Student: The target is a secretion system C-terminal sorting domain-containing protein from Candidatus Coatesbacteria bacterium RBG_13_66_14, possibly just one domain of it: MNFPGPRGKLALSVYPSPASGSFTVDYTLPVDGRISISLYDLSGRRVATLLDEETAAGRHELTYDASPLLPGVYLVHFDTDAGSLTRRVVVAR

The starting binder is a nanobody, numbered sequentially along its chain: QVQLQESGGGLVQAGGSLKLSCTASGLTFSEYGFGWFRQIARKKREFVASIGRSGSNTNYLDSVKGRFIISRDDAKNTLYLQMNSLKPEDTAVYYCAAGDEDFLLYLEIAYSYWGQGTQVTVSS

Modelled complex:
Amino acid sequence: MNFPGPRGKLALSVYPSPASGSFTVDYTLPVDGRISISLYDLSGRRVATLLDEETAAGRHELTYDASPLLPGVYLVHFDTDAGSLTRRVVVAR
Amino acid sequence: QVQLQESGGGLVQAGGSLKLSCTASGLTFSEYGFGWFRQIARKKREFVASIGRSGSNTNYLDSVKGRFIISRDDAKNTLYLQMNSLKPEDTAVYYCAAGDEDFLLYLEIAYSYWGQGTQVTVSS
């Protein structure tokens, strides 16, 4: 494809919160590029890498199985060449 | 496009004061928490102060508590850091940052947008 322009603004949503088993990461990338999505705990330690790959511009989603995580508050961090966004998610039971 | 621009840095004698400003554009200021970080030469960038949405939940690095005051003026889209009783060890490049979550603002990963930095030099 030879249409390299953005496919929307950089965006990140995480739901449901609280999540009791899994949560969805809904993300929008304005321009093709390599991205990462990671999960951090309250101490700032990365507890998971959800995605790290070349991604086409546009809207995407992934579902992450949070059942191995201890209940608590986490940050989902979406990192791209166009910038980064962070959203909290509460993992319950 | 979001832009953060720091100003107000400079050279000051030990014991003196400076007030830093950070003007934000391209965002809805009231929806963001903000922080100040500093980079001392040859060291990791460190947290200095943060302020939550609506001016709630201020936090400070222990060594600046009582000397530095973070504040925000949402009508002017401007974040401030009043720095009093300055010491030579406060010499650093100071950065403002905006986080779209009002949570864990002492961590760099909480912030989506960063300014270019302003130099503060405190002479003895």

How does it sit?

Tutor: Its CDR3 loop lies across several target strands and a neighbouring loop. The binder's Asp100 and Glu101 form salt bridges with the target's Arg87 and Arg88 respectively, while its Phe103, Leu104 and Ile109 cover a hydrophobic patch of target Tyr40, Leu42, Val73 and Leu75. All structures and outcomes here are computed, not measured. Each variant is compared with the parent, the best design so far.

Student: What about aspartate 102 to glutamate with tyrosine 113 to tryptophan? Asp102 has no steady contact, and Tyr113 only grazes the target's Leu85.

Tutor: The pair is predicted to weaken binding. The variant cannot be placed reliably, and neither edit can be singled out.

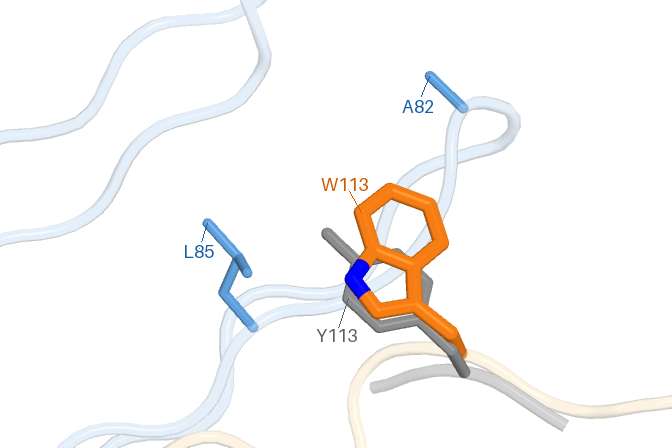
Tyrosine 113 to tryptophan near target Ala82 and Leu85, with the old side chain gray, the new one orange and target residues blue. Only one of the repeated predictions is pictured each time, with dashes for its possible hydrogen bonds; a bond that most other predictions lack is treated as absent in the text.

Student: And leucine 104 to methionine? The leucine rests on the target's Leu42 and Leu75.

Tutor: Predicted binding is about unchanged, so the parent stays. Methionine keeps Leu42 but loses Leu75; one flexible hydrophobic side chain seems a fair substitute for another.

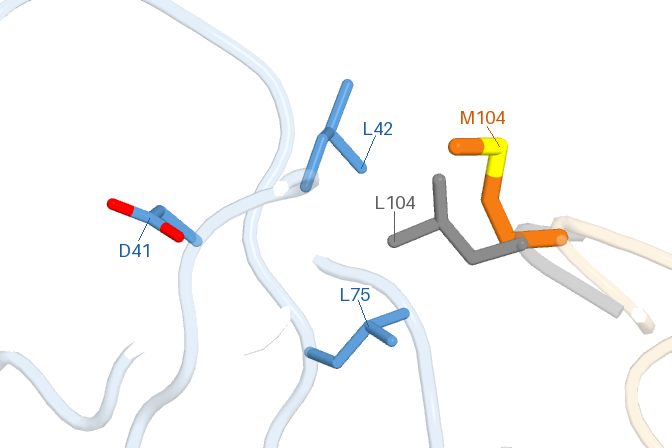
Leucine 104 to methionine, with target Asp41, Leu42 and Leu75.

Student: Tyr106 hydrogen-bonds to the backbone of target Leu42. What does tyrosine 106 to asparagine do?

Tutor: It is predicted to bind more weakly, and its position on the target is uncertain. Asparagine can form hydrogen bonds but may be too short for this one.

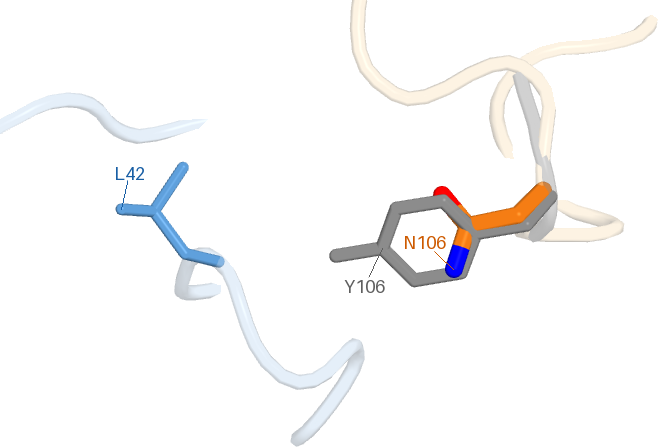
Tyrosine 106 to asparagine, with target Leu42.

Student: And tyrosine 106 to aspartate, at that same backbone contact?

Tutor: The predicted effect is negative, with no dependable pose. Aspartate is also short, and ordinarily cannot donate a hydrogen bond.

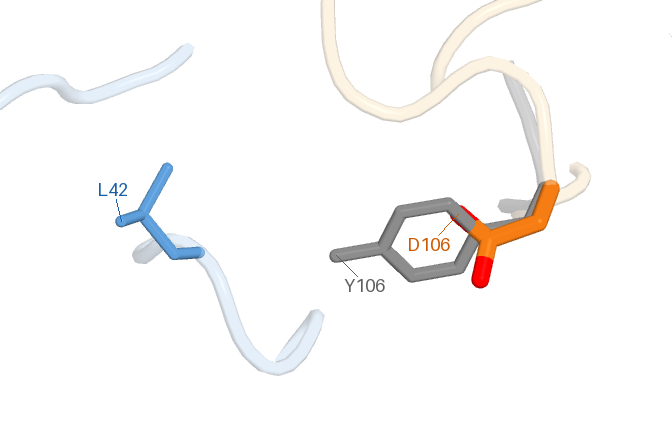
Tyrosine 106 to aspartate, laid onto the parent's pose, with target Leu42.

Student: How about glutamate 101 to arginine? The glutamate lies against the target's Arg87 and Arg88, holding Arg88 by a salt bridge and a backbone hydrogen bond.

Tutor: This is predicted to weaken binding, and no convincing complex emerges. A positive charge beside those arginines is probably repelled.

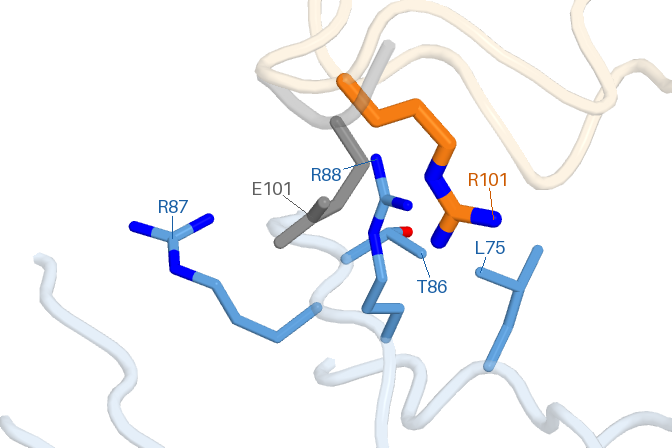
Glutamate 101 to arginine, laid onto the parent's pose, with target Arg87 and Arg88.

Student: What of aspartate 102 to tyrosine, where there is no lasting target contact?

Tutor: The variant is predicted to bind more weakly, with its placement in doubt. Contacts don't explain this; the aspartate might help shape the loop.

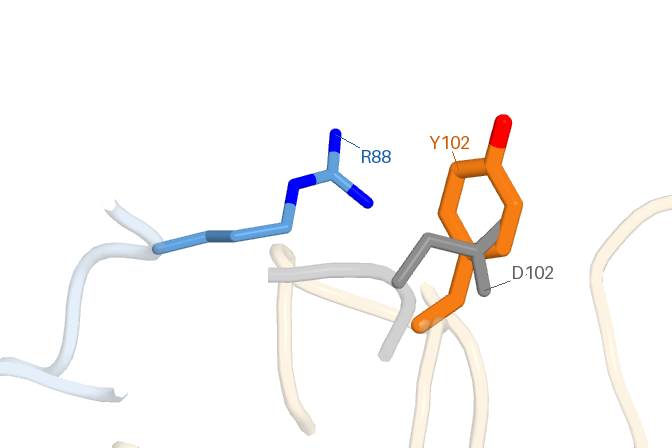
Aspartate 102 to tyrosine, with target Arg88.

Student: Take phenylalanine 103 to tyrosine with alanine 110 to methionine. Phe103 touches the target's Leu42, Val73 and Arg88, and Ala110 just brushes its Thr86.

Tutor: Together they are predicted to strengthen binding, and both enter the parent. Tyr103 lies against Arg88 and hydrogen-bonds to its backbone, presumably through the added hydroxyl, while Met110 reaches Leu75 and Thr86. The binder's Glu101 gains a salt bridge to target Arg87, and its Leu107 eases off target Gly44. Either edit, or both, could be responsible.

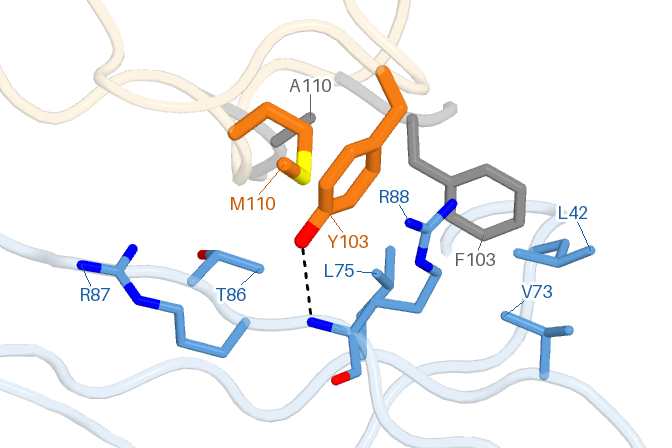
Phenylalanine 103 to tyrosine and alanine 110 to methionine, with target Leu75, Thr86 and Arg88.

Student: Leu107 now only skims the target's Leu42, Ser43, Gly44 and Leu75. What about leucine 107 to aspartate?

Tutor: It is predicted to bind far more weakly, with no trustworthy pose. Even with such light contact, a charge beside hydrophobic surface may be costly to strip of water.

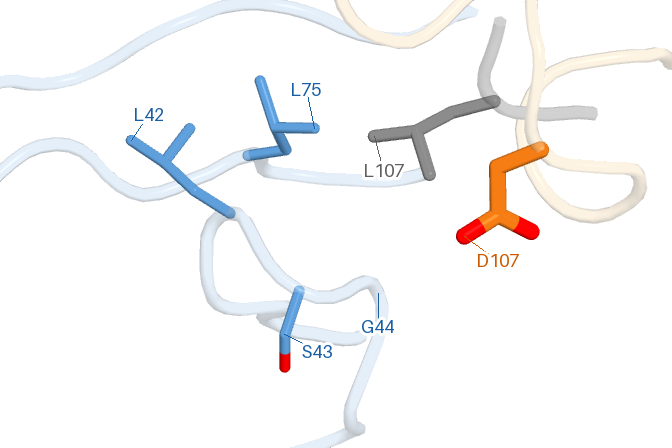
Leucine 107 to aspartate, with target Leu42, Ser43, Gly44 and Leu75.

Student: And glycine 33 to alanine, in CDR1, with no steady hold on the target?

Tutor: The predicted effect is positive, and Ala33 is carried forward. It makes no steady contact either, though the binder's Ile109 now presses against target Thr86. The effect is probably indirect, perhaps through support for CDR3.

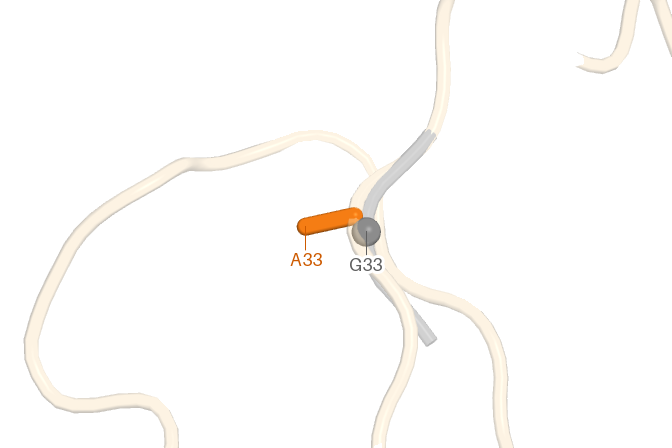
Glycine 33 to alanine, with no target residue close enough to be drawn.

Student: Glu101 currently leans on target Arg87 and forms a salt bridge with it. What happens with glutamate 101 to aspartate?

Tutor: The predicted effect is roughly neutral, so glutamate stays. Aspartate pairs with target Arg88 instead. The binder's Tyr103 loses its backbone hydrogen bond but gains target Leu75, and its Ile109 trades packing against target Thr86 for a hydrogen bond to His77. The shifts appear to cancel.

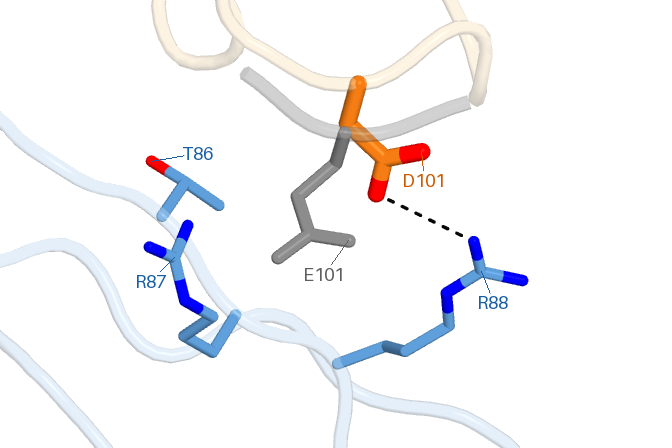
Glutamate 101 to aspartate, with target Arg87 and Arg88.

Student: How does tyrosine 103 to histidine fare? The tyrosine lies along target Arg88 and bonds to its backbone.

Tutor: It is predicted to weaken binding greatly. Histidine still touches and hydrogen-bonds to Arg88, but the backbone bond is gone, and the binder's Ile109 slips off target Thr86. The smaller ring may lack the reach.

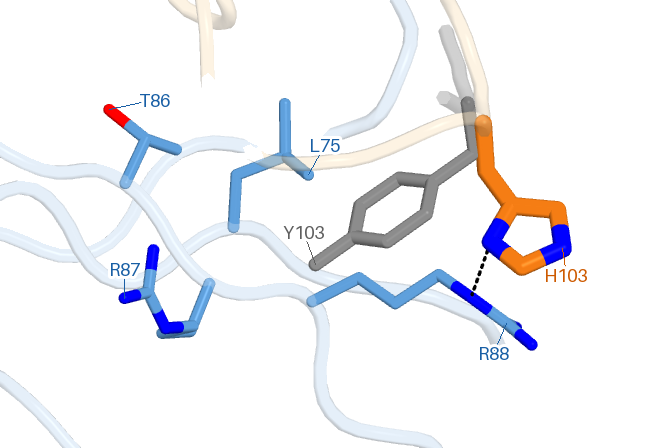
Tyrosine 103 to histidine, with target Leu75 and Arg88.

Student: And tyrosine 103 to phenylalanine with methionine 110 to alanine? These residues contact the target's Arg88, and its Leu75 and Thr86, respectively.

Tutor: This reversal is predicted to bind much more weakly. Phe103 touches Leu75 and Arg88 without the hydrogen bond, and Ala110 hardly reaches Thr86. That supports the value of the pair without separating their contributions.

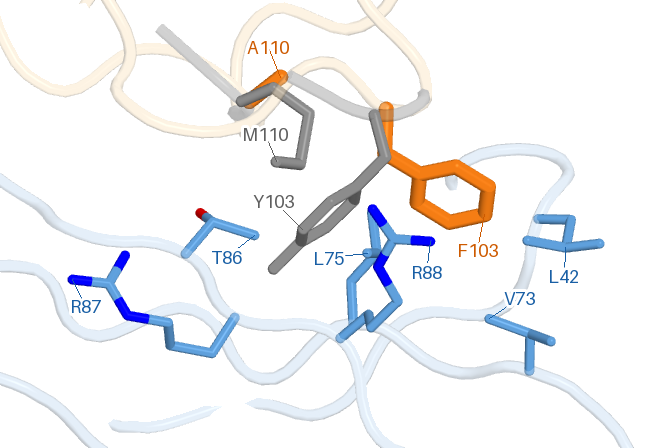
Tyrosine 103 to phenylalanine and methionine 110 to alanine, with target Leu75, Thr86 and Arg88.

Student: What about glutamate 101 to glutamine, at the salt bridge with target Arg87?

Tutor: The variant is predicted to bind more tightly and becomes the parent. Gln101 still rests on Arg87 without the salt bridge, while the binder's Ile109 loses target Leu75. Contacts don't explain the gain. With the binder's Asp100 nearby, another negative charge may be unnecessary, and a neutral amide is easier to bury.

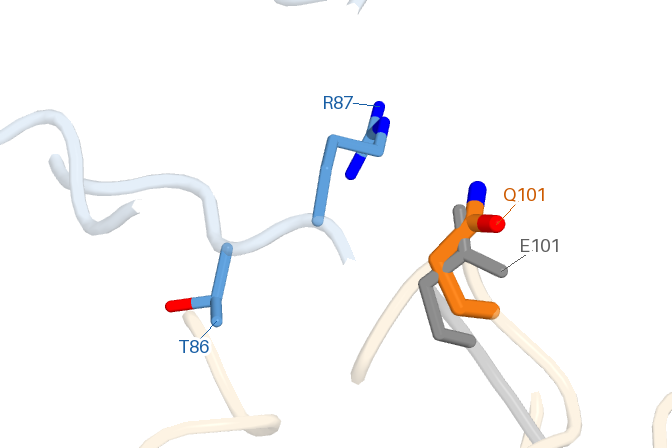
Glutamate 101 to glutamine, with target Thr86 and Arg87.

Student: Consider tyrosine 103 to glutamate with tyrosine 111 to threonine. Tyr103 holds target Arg88, while Tyr111 has no regular partner.

Tutor: The predicted effect is strongly negative. Yet Glu103 forms a salt bridge with Arg88, and the backbones of the binder's Thr111 and Ile109 bond to target Ser84 and His77 respectively. These may not repay the lost ring and backbone bond at 103, though either edit could be at fault.

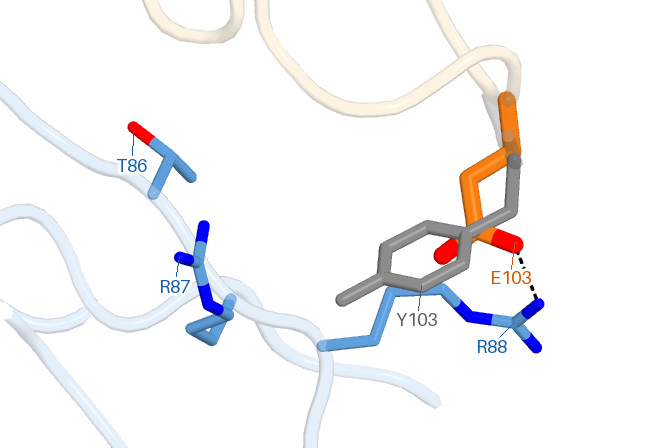
Tyrosine 103 to glutamate, with target Thr86, Arg87 and Arg88.

Student: And tyrosine 103 to tryptophan alone, at the same Arg88 contact?

Tutor: It is predicted to weaken binding. Tryptophan covers the target's Leu75 and Arg88 but lacks the backbone bond. Among other shifts, the binder's Gln101 leaves target Arg87 and its Leu104 moves from target Leu42 to Leu75. Extra bulk apparently cannot replace a well-placed hydroxyl.

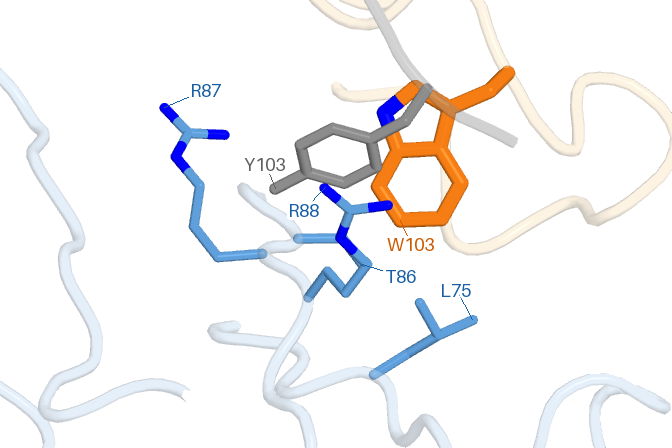
Tyrosine 103 to tryptophan, with target Leu75 and Arg88.

Student: In this parent, Leu104 touches the target's Leu42 and Arg88. What does leucine 104 to tyrosine do?

Tutor: This variant is predicted to bind more tightly, and Tyr104 is kept. It spans the target's Leu42, Val73 and Leu75, while the binder's Tyr106 regains its bond to Leu42 and Ile109 returns to Leu75. A broad ring probably covers this patch better than leucine or methionine.

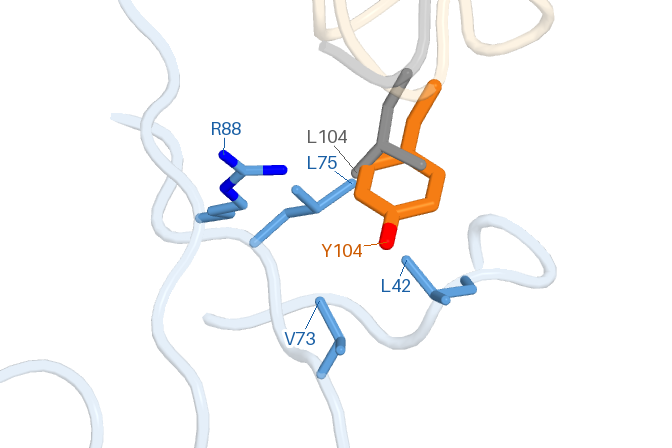
Leucine 104 to tyrosine, with target Leu42, Val73 and Leu75.

Student: What about tyrosine 103 to aspartate with tyrosine 111 to lysine? Tyr103 now touches target Leu75 as well as holding Arg88, and Tyr111 grazes target Ser84.

Tutor: They are predicted to weaken binding sharply, and the pose is unreliable. Losing Tyr103 is a plausible cause, given the other replacements there, but the lysine may contribute.

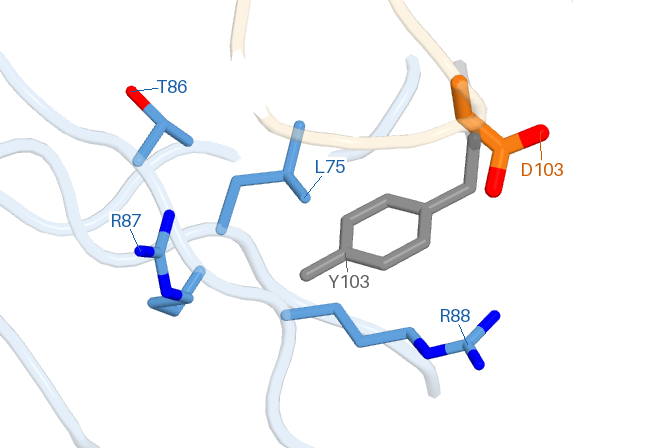
Tyrosine 103 to aspartate, laid onto the parent's pose, with target Leu75 and Arg88.

Student: And tyrosine 106 to glycine, where the tyrosine bonds to the backbone of target Leu42?

Tutor: The predicted effect is negative. Glycine makes no steady contact, and the binder's Tyr104 loses target Leu75. Like asparagine and aspartate, it probably lacks the reach, and it may also loosen the loop.

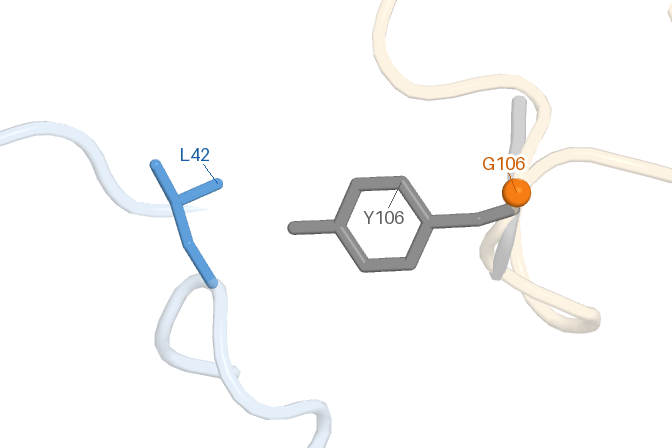
Tyrosine 106 to glycine, with target Leu42.

Student: Which design comes out best overall?

Tutor: The one carrying Ala33, Gln101, Tyr103, Tyr104 and Met110. It is predicted to bind far more tightly than the start, with a confidently modelled interface. Its sequence is: QVQLQESGGGLVQAGGSLKLSCTASGLTFSEYAFGWFRQIARKKREFVASIGRSGSNTNYLDSVKGRFIISRDDAKNTLYLQMNSLKPEDTAVYYCAAGDQDYYLYLEIMYSYWGQGTQVTVSS

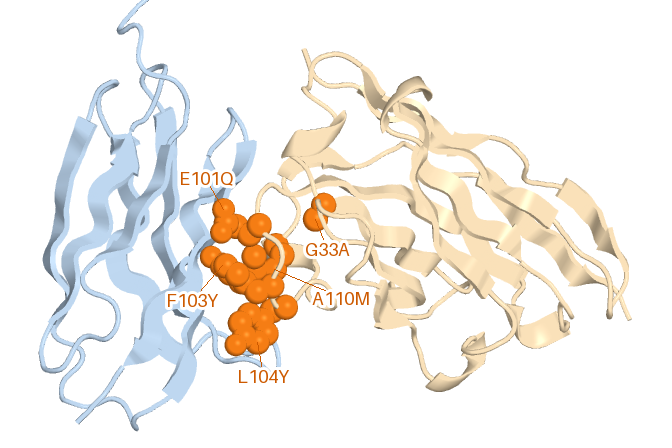
The final complex, with the target pale blue, the binder pale orange and side chains that differ from the start as orange spheres.

Student: So what does this target want from a binder?

Tutor: The predictions favor a CDR3 that covers the hydrophobic patch and hydrogen-bonds to the backbone around it. Tyrosine suits binder position 103, against the target's Leu75 and Arg88; 104, across Leu42, Val73 and Leu75; and 106, bonded to Leu42. Hydrophobic side chains fit at 107, by target Gly44, and at 110, where methionine, tested only alongside Tyr103, meets target Leu75 and Thr86. Neutral glutamine is favored at 101, and alanine over glycine at 33.

The binder's Asp100 pairs with target Arg87, Ile109 lies on target Tyr40, Leu75 and His77, and Ser112 bonds to target Ser84, though none of these was varied. The predictions argue against arginine at 101, tyrosine at 102, aspartate at 107, short side chains at 106, and trading away Tyr103, even for a residue that offers a salt bridge.